Designing a minibinder against a DUF4312 family protein

The target is a DUF4312 family protein from Erysipelotrichaceae, or possibly one domain of it.

Target sequence: MYKPISNFMGNNMESTQVLKTKKMEVKVSISGNDFNDTVGKLFQCMRKEVFQEIGKPVIQMDTEEVYFDDVQKTEKTEKFLFVFMPRKKDYFTITARINVIVKYIDLE

Starting binder, 82 residues: SVVDVQNSIEFYEEDDDYLVLKIIDTITQTLEDGTTLTAIYTFYIHFKKDEDTGKFKFYKTEQSDDIEYDSDFQNILKSLFN

Co-folded model of the target and the binder:
Amino acid sequence: MYKPISNFMGNNMESTQVLKTKKMEVKVSISGNDFNDTVGKLFQCMRKEVFQEIGKPVIQMDTEEVYFDDVQKTEKTEKFLFVFMPRKKDYFTITARINVIVKYIDLE
Amino acid sequence: SVVDVQNSIEFYEEDDDYLVLKIIDTITQTLEDGTTLTAIYTFYIHFKKDEDTGKFKFYKTEQSDDIEYDSDFQNILKSLFN
């Protein structure tokens, strides 16, 4: 049972001492065989690292900038074991730095 | 804390010079006291093709304001804003 946060966000959220904001830079590198899927995994890896580093309930995360430091595309020849019919497949390795702003709840 | 992330890319828009990825993340955090908090976040990542290089470059992100929190997460939020 899930509800949108808009039902709970009231006045003076900025004045709450337990609501904290942190800016972070995360460096990630991900490989895959489809560009869009690999970018998605790159962001998944980034989000996992952010949530683990914060270690407290995260309510919002905004991505400010993405720097693709390296994007490599490599062709690979695939062979079926019993047919030996080579096929070309793209293989992507993406390395990025991602700057995020994280809003979280500090219950301590 | 322990973090589990399940994501999907639900739709994708691409033409000659513009790409949008919609990413839905279901994220579960397990706090030190054993409480699990789950929320569903939706992000849109926009890329534009750089005319000089012909490659897509990051343009902007958007996070949906409709973050879906589970019951335990909602209770924490209620306690903070009441």

The site spans a target helix carrying Gly40, Phe43, Gln44, Arg47 and Phe51, the loop around Pro57, and the strand from Ile59 onward. All structures and outcomes here are computed, with no assay behind them. Each trial edits the binder and is compared with the working design, the best so far.

Trial 1. Would the binder be expected to bind better or worse after Phe73 to Leu? Result: worse, apparently. In the binder's helix, Phe73 rests on the target's Pro57 and Ile59. With Leu, no reliable pose emerges, so the smaller side chain may cover this nonpolar patch too poorly.

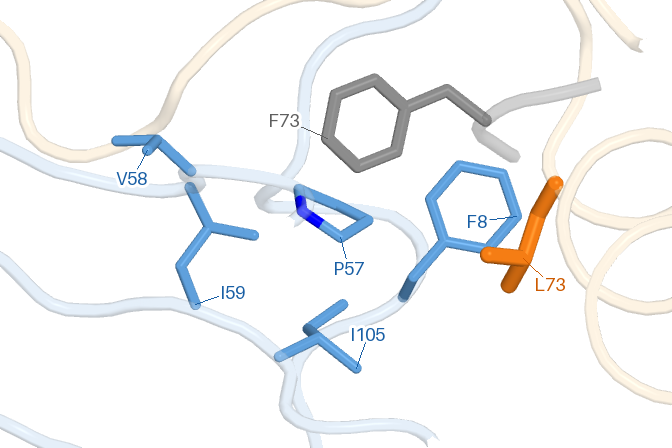
Phe73 to Leu, laid onto the earlier pose near the target's Pro57 and Ile59, with the old side chain gray, the new one orange and target residues blue. In every panel, a dashed line is a polar contact in that particular model; a bond that most other predictions lack is treated as absent in the text.

Trial 2. Is the variant with Asn7 to Gln and Ser79 to Ala predicted to be a stronger binder? Result: yes, stronger, and both edits are kept. In the first strand, Asn7 touches the target's Gln44, whereas the longer Gln hydrogen-bonds to the backbone of target Gly40. Helix position 79 makes no lasting target contact either way. The new bond is a plausible cause, but neither edit is tested alone.

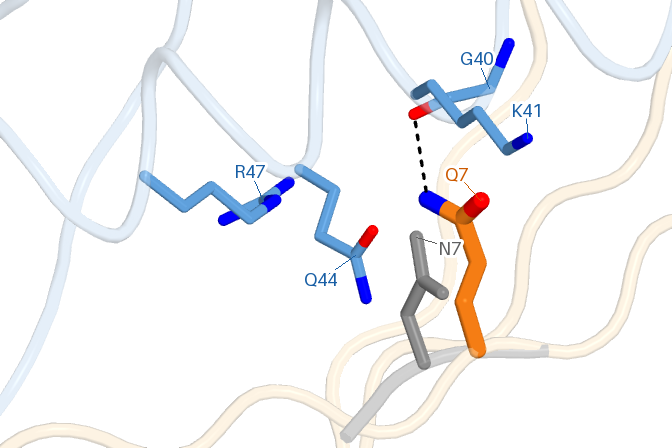
Asn7 to Gln, near the target's Gly40 and Gln44.

Trial 3. Does Gln63 to Glu hurt or help predicted binding? Result: it helps, and Glu63 is carried forward. This fourth-strand residue trades hydrogen bonds with the target's Met61 and Asp62 for bonds to the backbone and side chain of target Thr63. These seem to outweigh the like charge of Asp62 nearby.

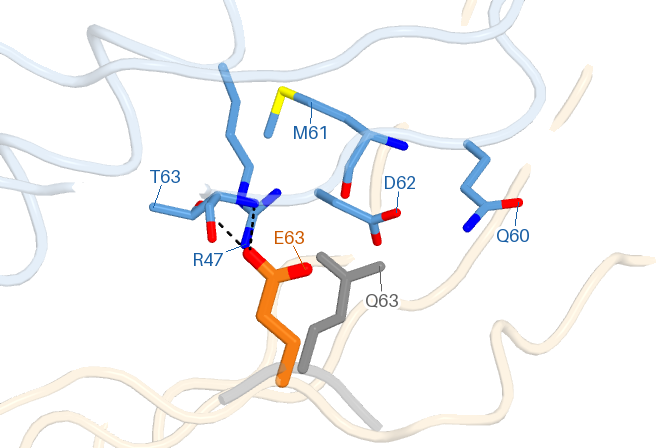
Gln63 to Glu, with the target's Arg47, Met61, Asp62 and Thr63.

Trial 4. Does Ile23 to Asn strengthen or weaken the modelled complex? Result: it weakens it greatly. Ile23, in the second strand, only grazes the target's Gly40, yet the variant has no dependable pose. So slight a contact cannot explain this; perhaps a polar amide is hard to bury here.

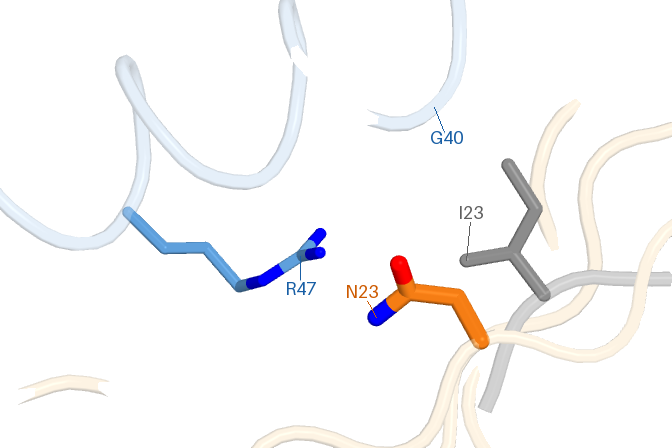
Ile23 to Asn, near the target's Gly40 and Arg47.

Trial 5. Can the Leu21 to Ile variant be expected to out-bind the working design? Result: no, it ties, and Leu stays. Leu21, in the second strand, meets the target's Asn36 and Val39. Its isomer retains only Asn36, suggesting that the Val39 contact is dispensable.

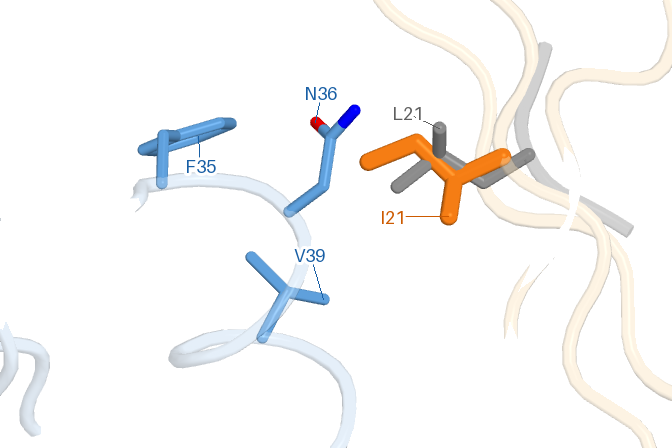
Leu21 to Ile, beside the target's Asn36 and Val39.

Trial 6. Would predicted binding be better or worse after Leu19 to Val? Result: neither, it should be similar, and Leu is retained. Leu19, earlier in the same strand, just brushes the target's Asn36. The shorter Val has no persistent target contact, but there is probably little to lose.

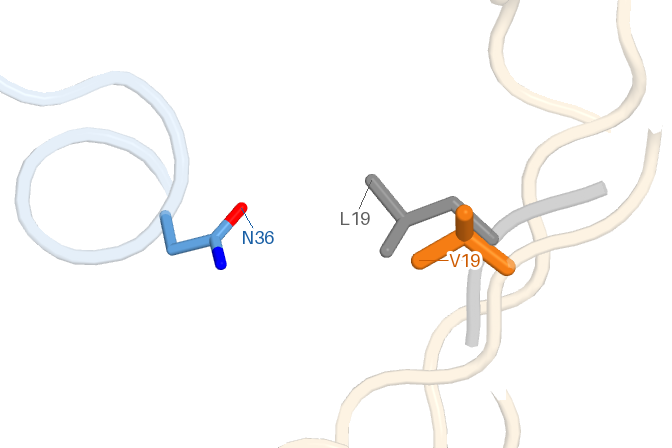
Leu19 to Val, near the target's Asn36.

Trial 7. Is the Leu31 to Trp variant a stronger binder in the prediction? Result: no, it is weaker. Late in the second strand, Leu31 lies against the target's Pro57. Trp also reaches target Gly55 and Lys56, hydrogen-bonding to the Gly55 backbone. However, the pose shifts and binder Gln29 loses its bond to target Val58, so the bulky ring may disrupt more than it adds.

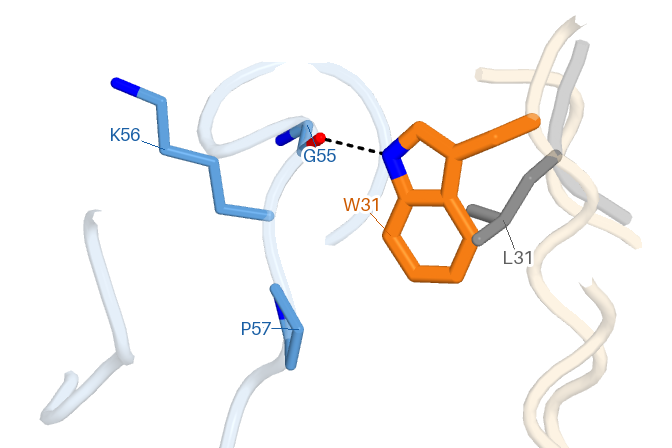
Leu31 to Trp, with the target's Gly55, Lys56 and Pro57.

Trial 8. Is Leu77 to Phe predicted to hurt or help binding? Result: it hurts. Leu77, in the helix, sits against the target's Ile59, while Phe finds no stable target contact. The binder settles into a different pose, possibly because the ring does not fit the space that Leu fills.

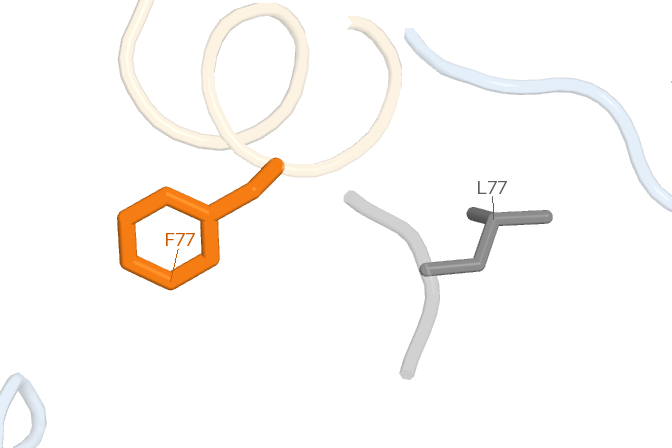
Leu77 to Phe, with the old binder laid onto the new pose and no target residue close enough to draw.

Trial 9. Do Gln7 to His and Glu63 to Leu together strengthen or weaken the computed complex? Result: they weaken it greatly. His7 still touches the target's Gly40 and Gln44 but lacks the backbone hydrogen bond. Leu63, whose side chain cannot hydrogen-bond, loses the bonds to target Thr63 and only skims that strand. Either loss could be responsible.

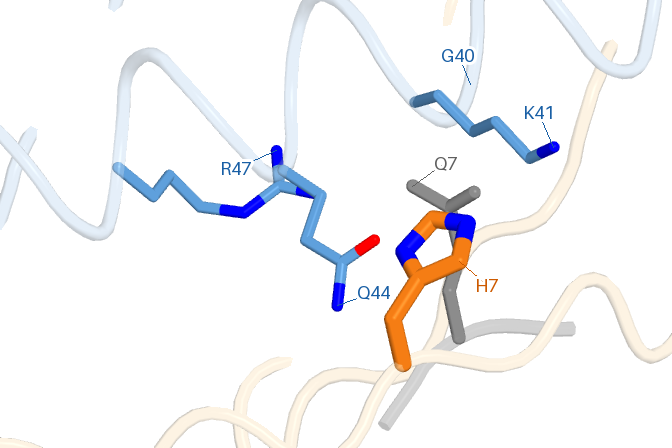
Gln7 to His, near the target's Gly40 and Gln44.

Trial 10. Is the Ile27 to Val variant predicted to out-bind the working design? Result: yes, by a wide margin, and it becomes the working design. In the second strand, Ile27 contacts the target's Arg47 and Phe51; Val keeps only Phe51. Binder Tyr41 gains a hydrogen bond to the backbone of target Ile59. Removing a methyl group may let the surfaces seat better, though the contacts hardly explain so large a gain.

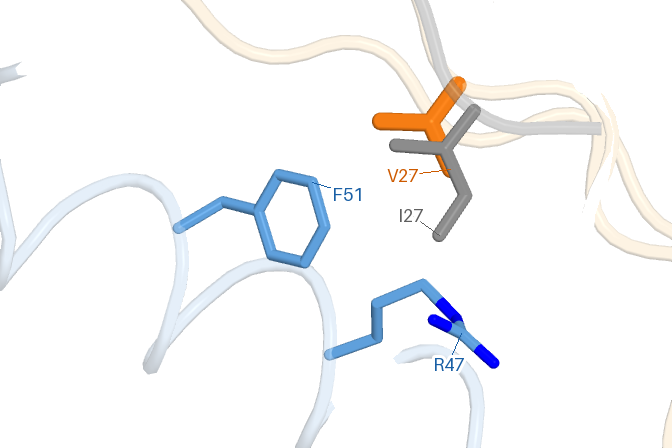
Ile27 to Val, beside the target's Arg47 and Phe51.

Trial 11. Would modelled binding be better or worse after Phe73 to Tyr and Asn75 to Asp? Result: worse. Phe73 now only lightly touches the target's Val58 and Ile59. Tyr presses on both and hydrogen-bonds to the Val58 backbone, while binder Tyr41 loses its bond to target Ile59. Helix position 75 has no regular target contact before or after. The exchange of bonds may be unfavorable, but the added charge could also matter.

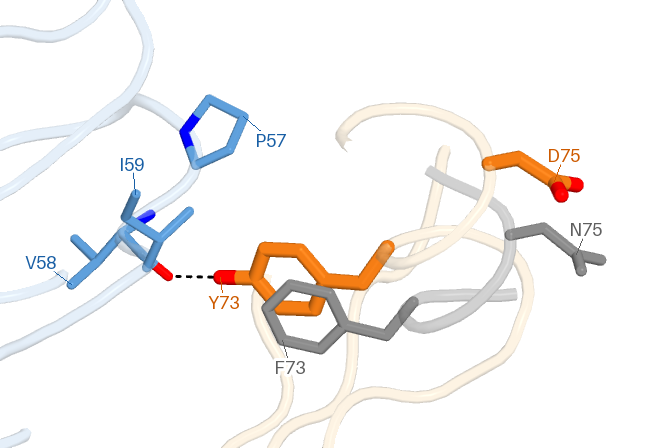
Phe73 to Tyr and Asn75 to Asp, with the target's Pro57, Val58 and Ile59.

Trial 12. Is the Leu37 to Trp variant expected to be a stronger binder? Result: no, it is far weaker. Leu37, in the third strand, leans on the target's Pro57. With Trp, the binder cannot be placed with confidence, suggesting too little room for a double ring beside this loop.

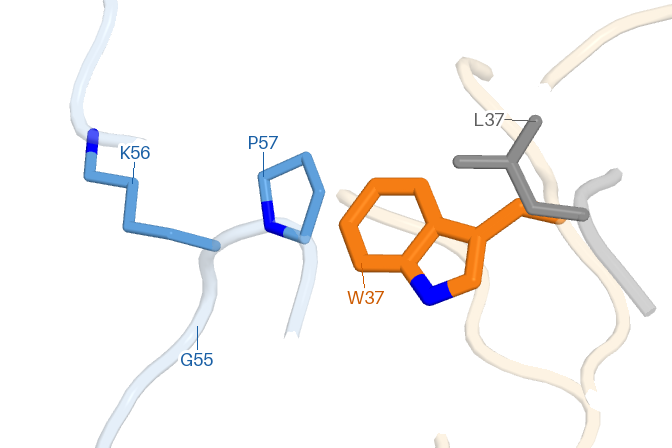
Leu37 to Trp, near the target's Gly55, Lys56 and Pro57.

Trial 13. Does Gln7 to Arg hurt or help computed binding? Result: it hurts. Arg still meets the target's Gly40 and Gln44 and forms a salt bridge with target Asp37, but gives up the hydrogen bond to the Gly40 backbone. The charge pair apparently does not repay that loss.

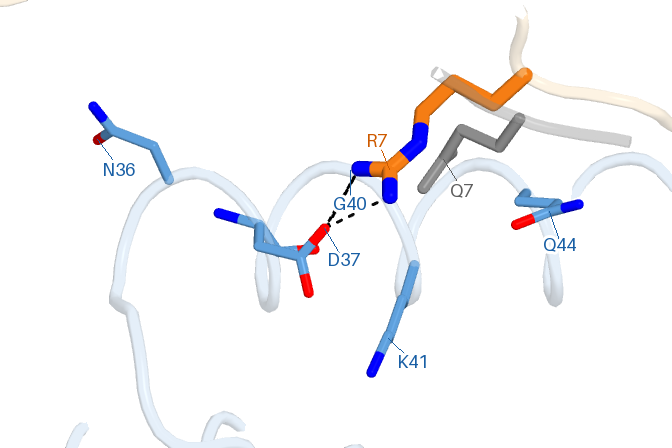
Gln7 to Arg, with the target's Asp37, Gly40 and Gln44.

Trial 14. Is Gln29 to His predicted to strengthen or weaken the complex? Result: it strengthens it, and His29 is adopted. In the second strand, Gln29 touches the target's Phe51, Pro57 and Val58, bonding to the Val58 backbone. His instead lies along target Gly55, Lys56 and Pro57 and bonds to the Lys56 backbone. The pose shifts, and binder Ser1 and Val3 reach target Gly55. A compact polar ring seems to suit this loop, although the wider rearrangement may contribute.

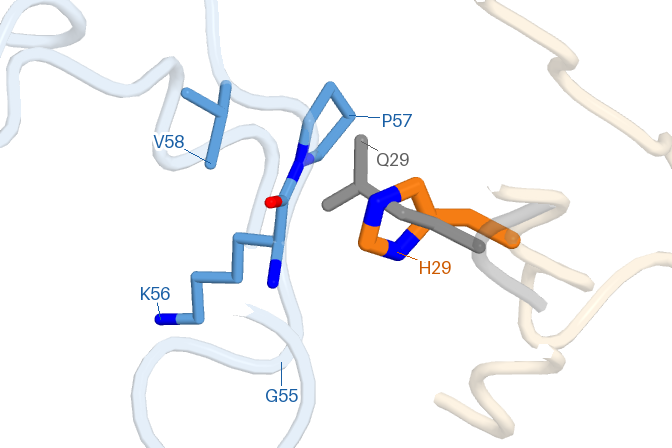
Gln29 to His, with the old binder laid onto the new pose beside target residues Gly55 to Val58.

Trial 15. Can the variant with Ile23 to Gly and Phe56 to Lys out-bind the working design in the model? Result: no, it ties, and neither edit is kept. Ile23 now rests on the target's Phe43 and Gln44, contacts that Gly loses. At fourth-strand position 56, faint contact with target Phe35 and Asn36 gives way to a backbone hydrogen bond with Asn36. The edits may offset each other, or both may matter little.

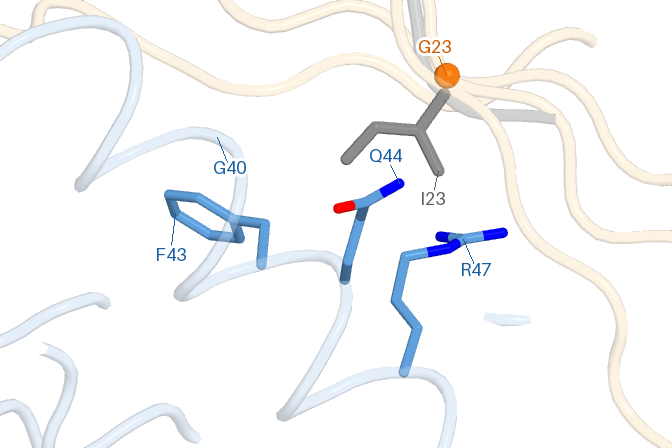
Ile23 to Gly, near the target's Phe43 and Gln44.

Trial 16. Would predicted binding be better or worse after Leu37 to Glu? Result: worse. Leu37 now just reaches the target's Pro57 and Leu107. Glu retains only the faint Pro57 contact, and binder Phe73 loses contact with target Ile59. A charge is probably unwelcome among these nonpolar neighbors.

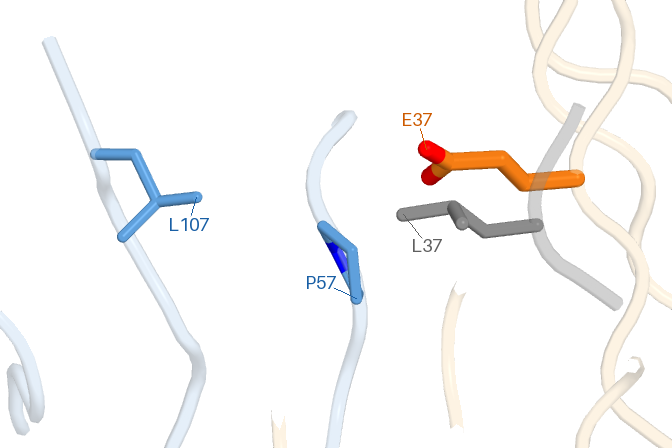
Leu37 to Glu, near the target's Pro57 and Leu107.

The best design overall comes from trial 14 and carries Gln7, Val27, His29, Glu63 and Ala79. Its interface is confidently modelled, and it is predicted to bind far better than the start.

Final sequence: SVVDVQQSIEFYEEDDDYLVLKIIDTVTHTLEDGTTLTAIYTFYIHFKKDEDTGKFKFYKTEESDDIEYDSDFQNILKALFN

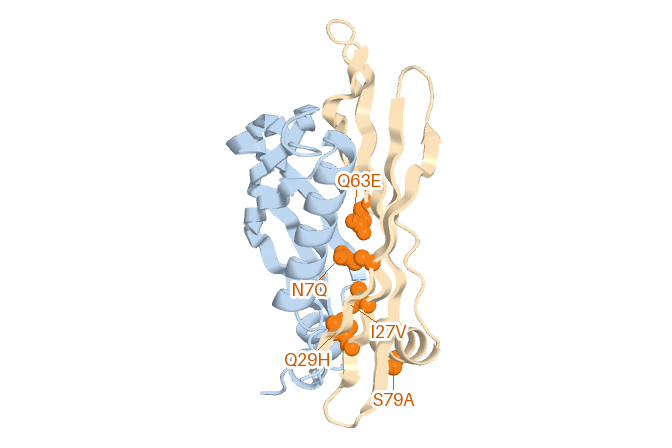
The whole final complex, with the target pale blue, the binder pale orange and side chains that differ from the start as orange spheres.

The predictions favor nonpolar cover for the target's hydrophobic patches. Binder Val27, with Val5 and Tyr41, covers target Phe51, and Val does much better than Ile at 27. Binder Ile23, Phe43, Ile45 and Phe58 surround target Phe43, though of these only Ile23 is varied. Binder Phe73 covers target Pro57 and Ile59, and Leu is preferred at binder positions 31, 37 and 77.

They also favor well-placed polar groups. In the final model, binder Gln7 bonds to the backbone of target Gln44, binder His29 bonds to that of target Lys56, and binder Asp25 and Glu63 form salt bridges with target Arg47. Binder positions 19 and 21 tolerate the conservative swaps tried.

The predictions disfavor Trp at binder position 31 or 37, Glu at 37, Phe at 77, Leu at 73, Asn at 23 and Arg at 7. On this target, an added contact appears worthwhile only if the surrounding fit survives.